The target is the bacterial circadian clock protein KaiB.

Target sequence: MNHDFVRLRLYVAGDSPNSQQARKNLQAFCEKHLVGCHVLEIVDVLLSLEQALEDGILMTPALVILSASPLRTVIGTLSDPQVVLNALQLAGIER

Starting nanobody, numbered sequentially along the chain: QVQLVESGGGSVQAGGSLRLSCAASGNTDSIDVMGWFRQGPGKEREGVASIAKSDDEPYYTDSVKGRFTISQDNAKNTIYLQMNSLKPEDTAMYFCAGLVLESANSLYSILTLYWGRGTQVTVSS

The two are predicted to dock like this:
Amino acid sequence: MNHDFVRLRLYVAGDSPNSQQARKNLQAFCEKHLVGCHVLEIVDVLLSLEQALEDGILMTPALVILSASPLRTVIGTLSDPQVVLNALQLAGIER
Amino acid sequence: QVQLVESGGGSVQAGGSLRLSCAASGNTDSIDVMGWFRQGPGKEREGVASIAKSDDEPYYTDSVKGRFTISQDNAKNTIYLQMNSLKPEDTAMYFCAGLVLESANSLYSILTLYWGRGTQVTVSS
Repeated sequence: MNHDFVRLRLYVAGDSPNSQQARKNLQAFCEKHLVGCHVLEIVDVLLSLEQALEDGILMTPALVILSASPLRTVIGTLSDPQVVLNALQLAGIER
Repeated sequence: QVQLVESGGGSVQAGGSLRLSCAASGNTDSIDVMGWFRQGPGKEREGVASIAKSDDEPYYTDSVKGRFTISQDNAKNTIYLQMNSLKPEDTAMYFCAGLVLESANSLYSILTLYWGRGTQVTVSS
């Protein structure tokens, strides 16, 4: 089975509860569905204001699928893994 | 509501120094990050430096590292930008920005950005 290599970025805001939940959920998602075929970057908007503004982030947590064209963003805690799977499918990324 | 007022801009010869200040008023307890952006002639606005209220680590864009220092005085709700070894390419309108993070619900928070009016810095060769 061939899997596309997936580049992901999660924008978070410090230790806020919804950001911490998204980190946990996304790490679990990647371990279950994207083992060996992903790169995940965490960007804390409290530490890097410019990067969040350049990428147009208005809400956190925000998952950006960098491998998508156009870029696709999923907002929220990512508690339902099907939401992330659907976003990857809509981005044309083969699992 | 948050209001940001910059001061300290002006003209200086290359190699000189300036210190910018940005005072916040209004609902200042809600501000999570303050920082400086600049826009030079014919260029897009770019970030210069920022600092979170928690003060983990200041951020600087590469072109100003070692020359500029951002600092904060939380008792006065004020940040500063010490600009040393100024170059003509530092000429720009400098804007103060403040980021407010507000939890809209348990799923996400909304980022609201407030801007000052800007203060002009002109560096002559």

All structures and outcomes here are computer predictions, not measurements.

What happens when the binder's Tyr108, in CDR3, is mutated to Leu? The variant ranks worse than the starting design. Tyrosine lies against the target's Met59 and Ile75, whereas with leucine the complex cannot be modelled reliably. A flat ring may cover this hydrophobic patch better than a branched side chain.

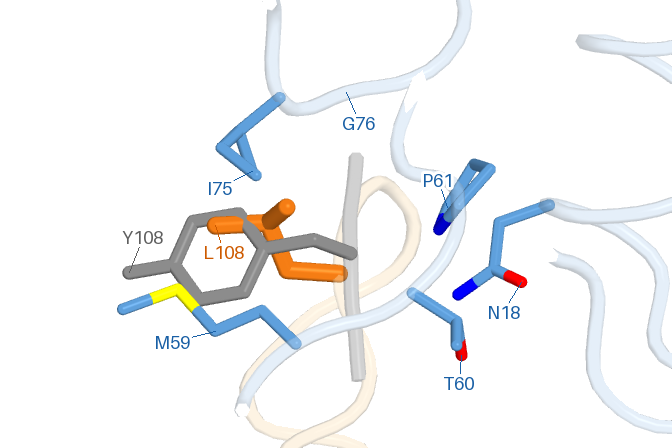
Tyr108 to Leu near the target's Met59 and Ile75, with the old side chain gray, the new one orange and target residues blue. Only one of the repeated predictions is pictured each time, with dashes for its possible hydrogen bonds; the description keeps to bonds found in a majority of the models.

How does Val33 to Thr, in CDR1, fare? Its rank is essentially unchanged, so the starting design remains the current lead. Valine touches the target's Leu46 and Leu49. Threonine keeps the Leu49 contact and hydrogen-bonds to the Leu46 backbone, while the binder's Asp55 meets the target's Leu47. These gains may simply offset the lost hydrophobic contact.

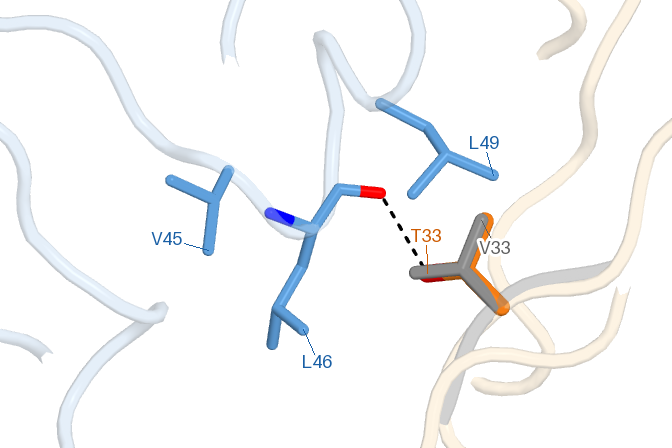
Val33 to Thr beside the target's Leu46 and Leu49.

What about Leu99 to Met together with Tyr108 to Ile, both in CDR3? The pair is predicted to diminish binding. Leu99 rests on the target's Leu49 and Tyr108 on Met59 and Ile75, but the variant's placement is uncertain. Losing the ring again is a plausible cause, though methionine may contribute.

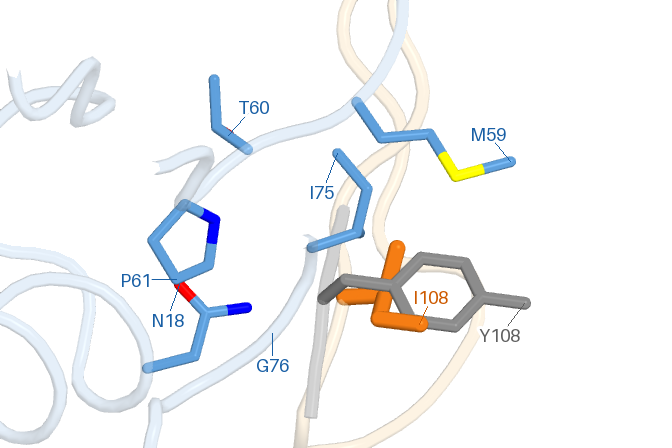
Tyr108 to Ile near the target's Met59 and Ile75.

What follows from Ala52 to Lys and Pro58 to Thr in CDR2? This variant ranks higher and becomes the current lead. Alanine only grazes the target's Leu46, while the longer lysine lies against it, and the binder's Glu57 now meets the target's Leu47. Position 58 makes no lasting contact before or after, but could influence the loop's shape, so the credit cannot be assigned.

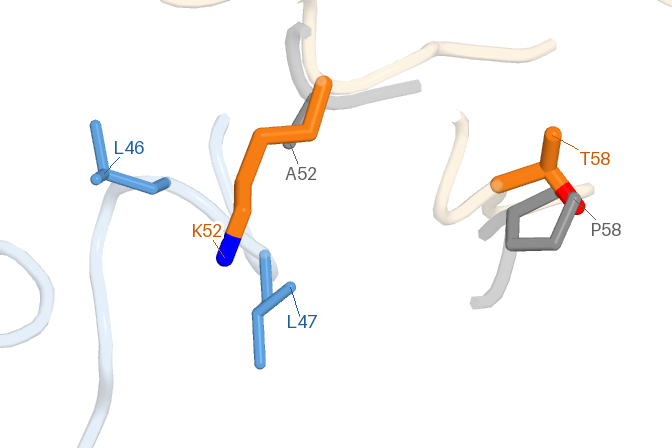
Ala52 to Lys and Pro58 to Thr, with the target's Leu46 and Leu47.

What is the effect of Glu57 to Ser in CDR2, combined with Tyr108 to Phe? Predicted binding holds steady, and neither mutation is kept. Serine gives up most of glutamate's contact with the target's Leu47, while phenylalanine still covers Met59 and Ile75. This suggests that the ring at 108 matters more than its hydroxyl.

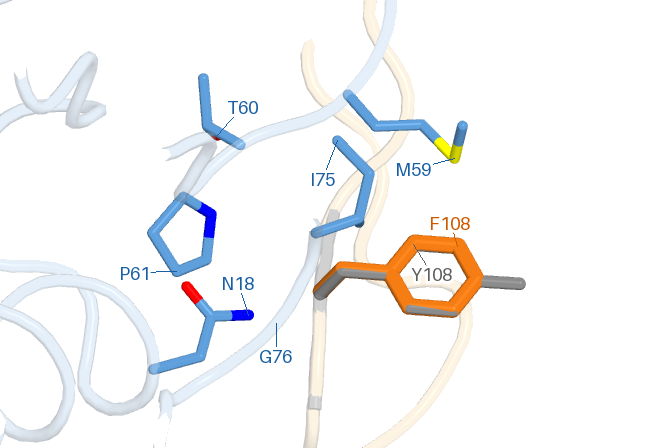
Tyr108 to Phe near the target's Met59 and Ile75.

Does Ile110 to Val, in CDR3, make a difference? The variant ranks level with the current lead, which stays. Both residues merely brush the target's Leu58 and Met59, so trimming one carbon probably removes little.

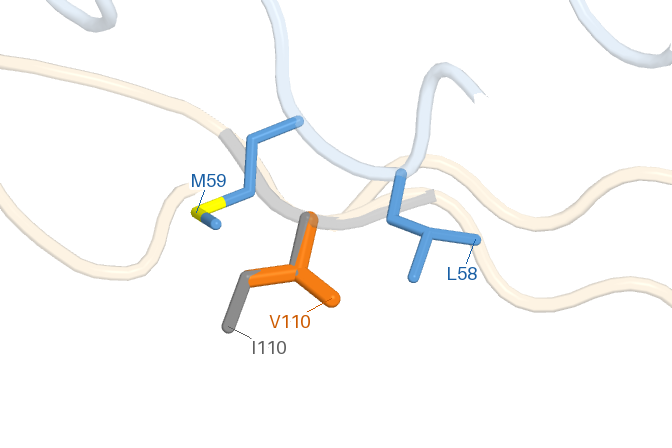
Ile110 to Val beside the target's Leu58 and Met59.

What does Val33 to Ala do? The variant is expected to be a stronger binder and takes over as the current lead. Alanine still touches the target's Leu46, and CDR2 gains contacts: Ser50 hydrogen-bonds to the backbone of the target's Leu47, while Lys52 reaches that leucine and forms a salt bridge with the target's Asp44. The smaller side chain may let CDR2 settle closer.

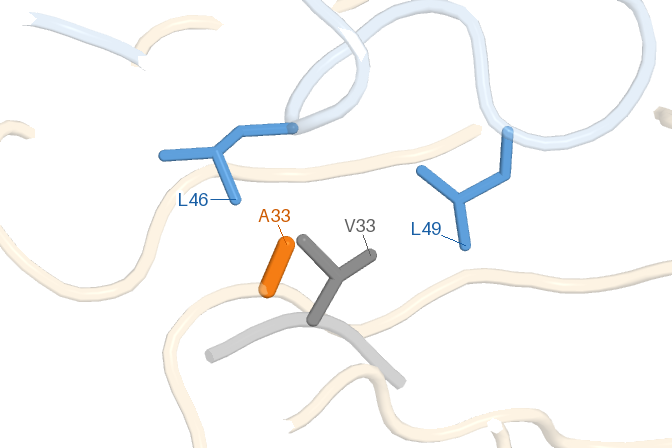
Val33 to Ala beside the target's Leu46 and Leu49.

And Leu113 to Ala, in CDR3? It ranks lower, so leucine stays. Leucine sits against Leu53 on a target helix, which alanine hardly reaches. The shorter side chain probably leaves that hydrophobic surface poorly covered.

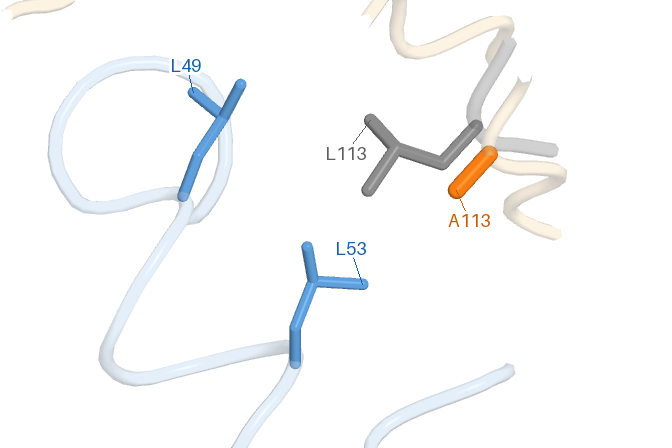
Leu113 to Ala near the target's Leu49 and Leu53.

How does Ala33 to Val with Lys52 to Met turn out? The variant is predicted to bind much more weakly, and no dependable arrangement of the complex emerges. In the current lead both positions touch the target's Leu46, and Lys52 also engages Leu47 and Asp44. Methionine cannot form the salt bridge, and restoring valine reverses the previous gain, so both may contribute.

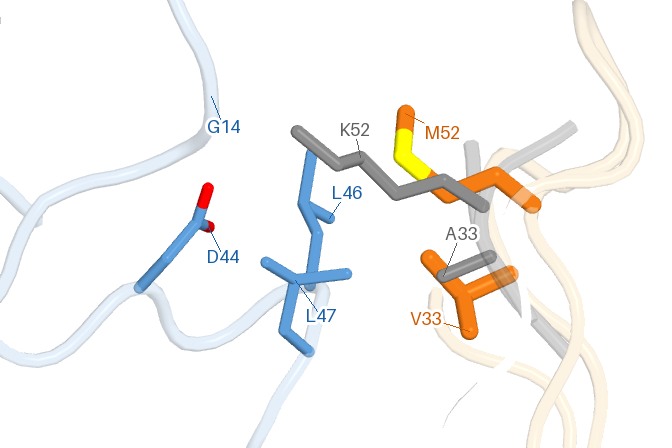
Lys52 to Met and Ala33 to Val, with the target's Asp44, Leu46 and Leu47.

What comes of Leu107 to Met and Leu113 to Asp, both in CDR3? Together they rank far worse, with the binder's position left unresolved. Leu107 makes a backbone hydrogen bond with the target's Thr77, which methionine could in principle keep. A charge facing the target's Leu53, in place of Leu113, is the likelier problem, although it is not tested alone.

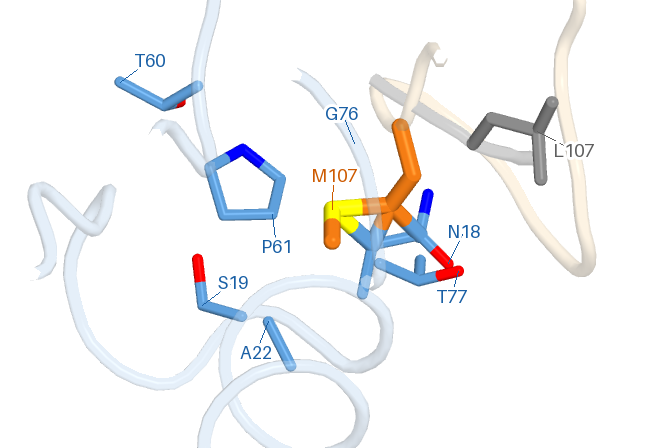
Leu107 to Met near the target's Gly76 and Thr77.

What if Ala33 is mutated to Phe? Predicted binding diminishes sharply. Alanine fits against the target's Leu46, but phenylalanine yields no trustworthy model of the complex. With alanine outranking valine, and threonine matching valine, this position seems to have little room.

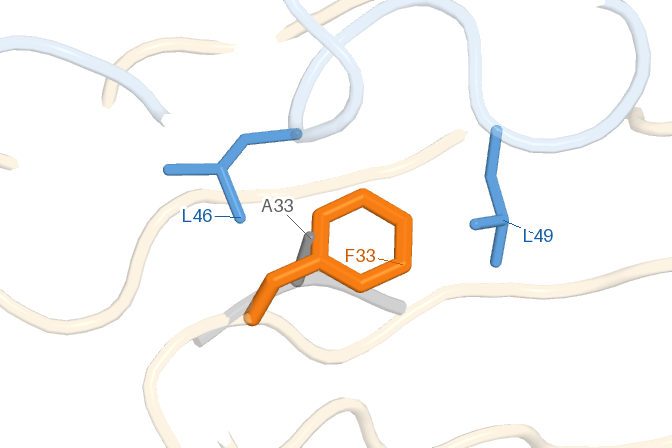
Ala33 to Phe beside the target's Leu46 and Leu49.

Where does Leu113 to Trp rank? Far higher, making it the current lead. Leucine touches the target's Leu53, while tryptophan spans both Leu49 and Leu53. The binder's Asp32 and Leu101 also gain contact with the target's Leu46, and Ser50 with Leu49. The broad ring appears to fill space that leucine covers partly and alanine leaves open.

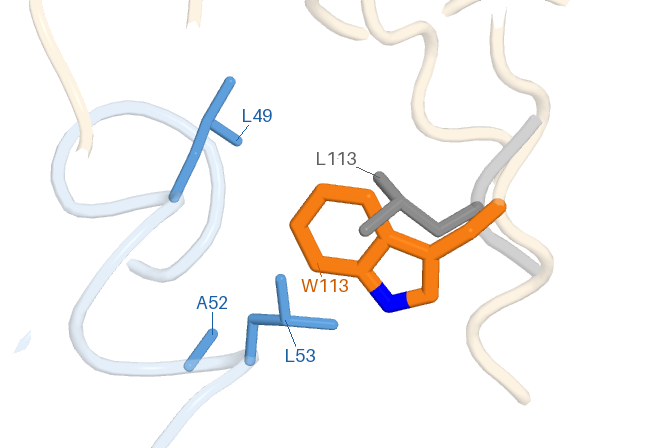
Leu113 to Trp beside the target's Leu49, Ala52 and Leu53.

Does Leu107 to Val change the prediction? It ranks about the same and is not carried forward. The backbone hydrogen bond to the target's Thr77 gives way to a contact with Gly76, so that bond seems replaceable.

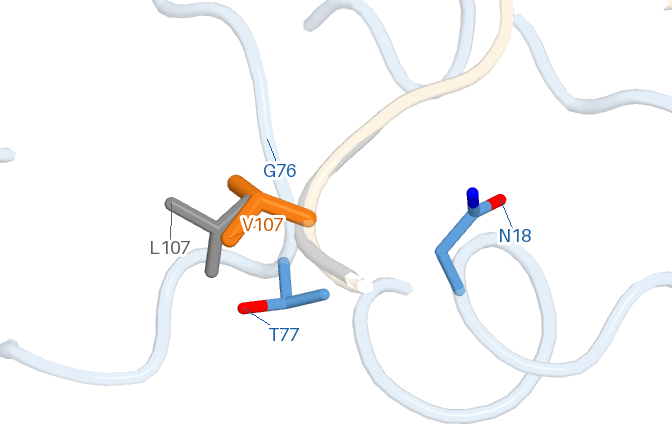
Leu107 to Val near the target's Gly76 and Thr77.

How about Ser50 to Thr alongside Tyr108 to Phe? The variant is expected to bind about as well as the current lead, which is retained. Threonine preserves serine's hydrogen bond to the backbone of the target's Leu47 and its contact with Leu49, and also leans on Leu47. Phenylalanine again covers the target's Met59 and Ile75. Both mutations conserve the groups that appear to matter.

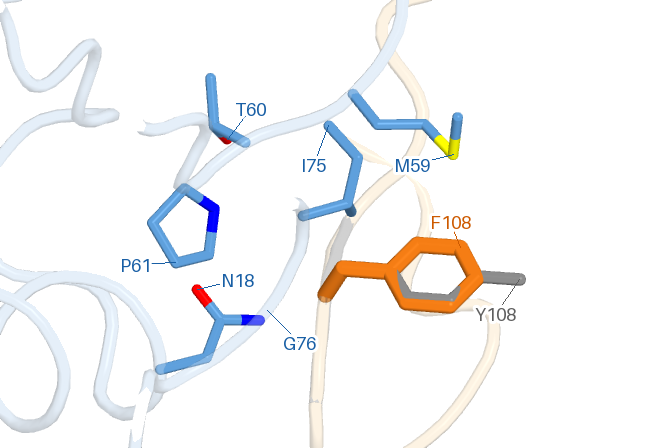
Tyr108 to Phe with the target's Met59 and Ile75.

What results from Leu99 to Asp? The variant ranks much lower. Leucine nestles against the target's Val45 and Leu49, whereas aspartate only skims Leu46. Elsewhere in CDR3, Leu101 loses the target's Leu46, Leu111 loses Ile57, and Ser109 loses its hydrogen bond to Asn18. A charge in this hydrophobic spot probably unsettles the loop.

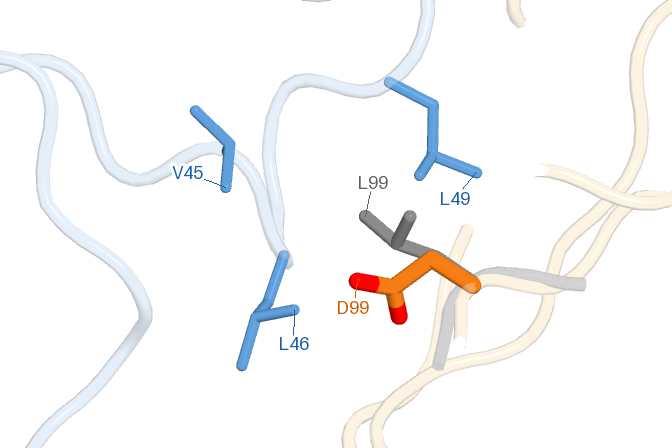
Leu99 to Asp near the target's Val45, Leu46 and Leu49.

What happens with Lys52 to Phe in CDR2 and Leu101 to Ile in CDR3? The pair is expected to give a far weaker binder, whose placement is unreliable. Lys52 engages the target's Asp44, Leu46 and Leu47, and Leu101 touches Ala13 and Leu46. Phenylalanine cannot pair with Asp44, and isoleucine branches closer to the backbone, but their effects cannot be separated.

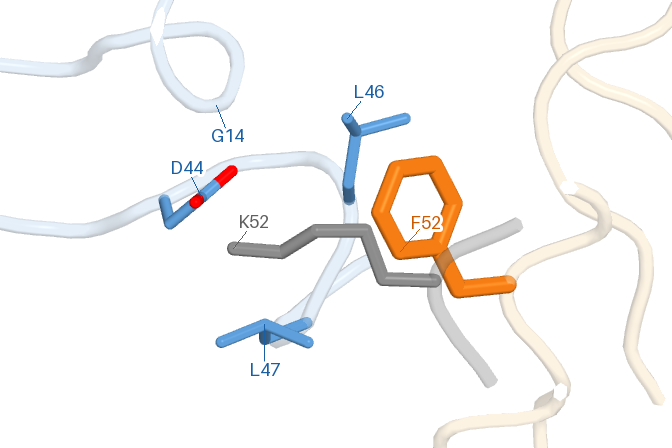
Lys52 to Phe near the target's Asp44, Leu46 and Leu47.

The best design overall carries Val33 to Ala, Ala52 to Lys, Pro58 to Thr and Leu113 to Trp. It ranks far better than the start, and its interface is predicted with confidence.

Final sequence: QVQLVESGGGSVQAGGSLRLSCAASGNTDSIDAMGWFRQGPGKEREGVASIKKSDDETYYTDSVKGRFTISQDNAKNTIYLQMNSLKPEDTAMYFCAGLVLESANSLYSILTWYWGRGTQVTVSS

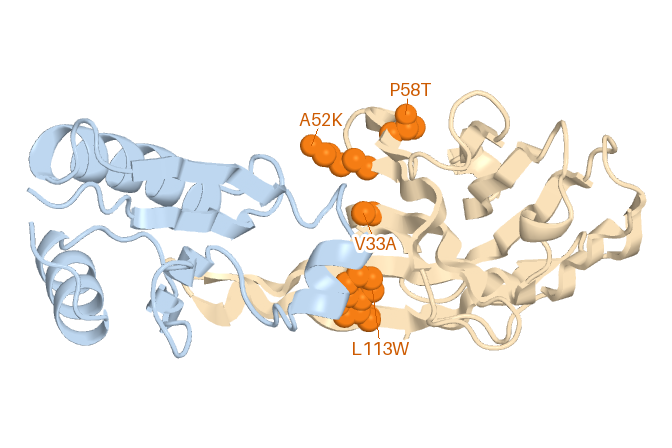
The final complex, with the target pale blue, the binder pale orange and side chains that differ from the start as orange spheres.

For KaiB, the predictions favor hydrophobic coverage of the target's Val45, Leu46, Leu49 and Leu53. On the binder, that means tryptophan at 113 and leucine at 99, supported by Leu101 and the framework's Phe37 and Trp115. They also favor an aromatic ring at 108 over the target's Met59 and Ile75. Nearby, the binder's Ser109 and Leu111, never varied, form backbone hydrogen bonds with the target's Thr60 and Leu58.

Around the target's Asp44 to Leu47, the preferred binder combination is a small residue at 33, serine or threonine at 50, and lysine at 52, although lysine is never tested in isolation. Binder positions 57, 107 and 110 appear more forgiving. The predictions argue against bulk at 33, leucine or isoleucine at 108, a short side chain at 113, and aspartate at 99 and probably at 113.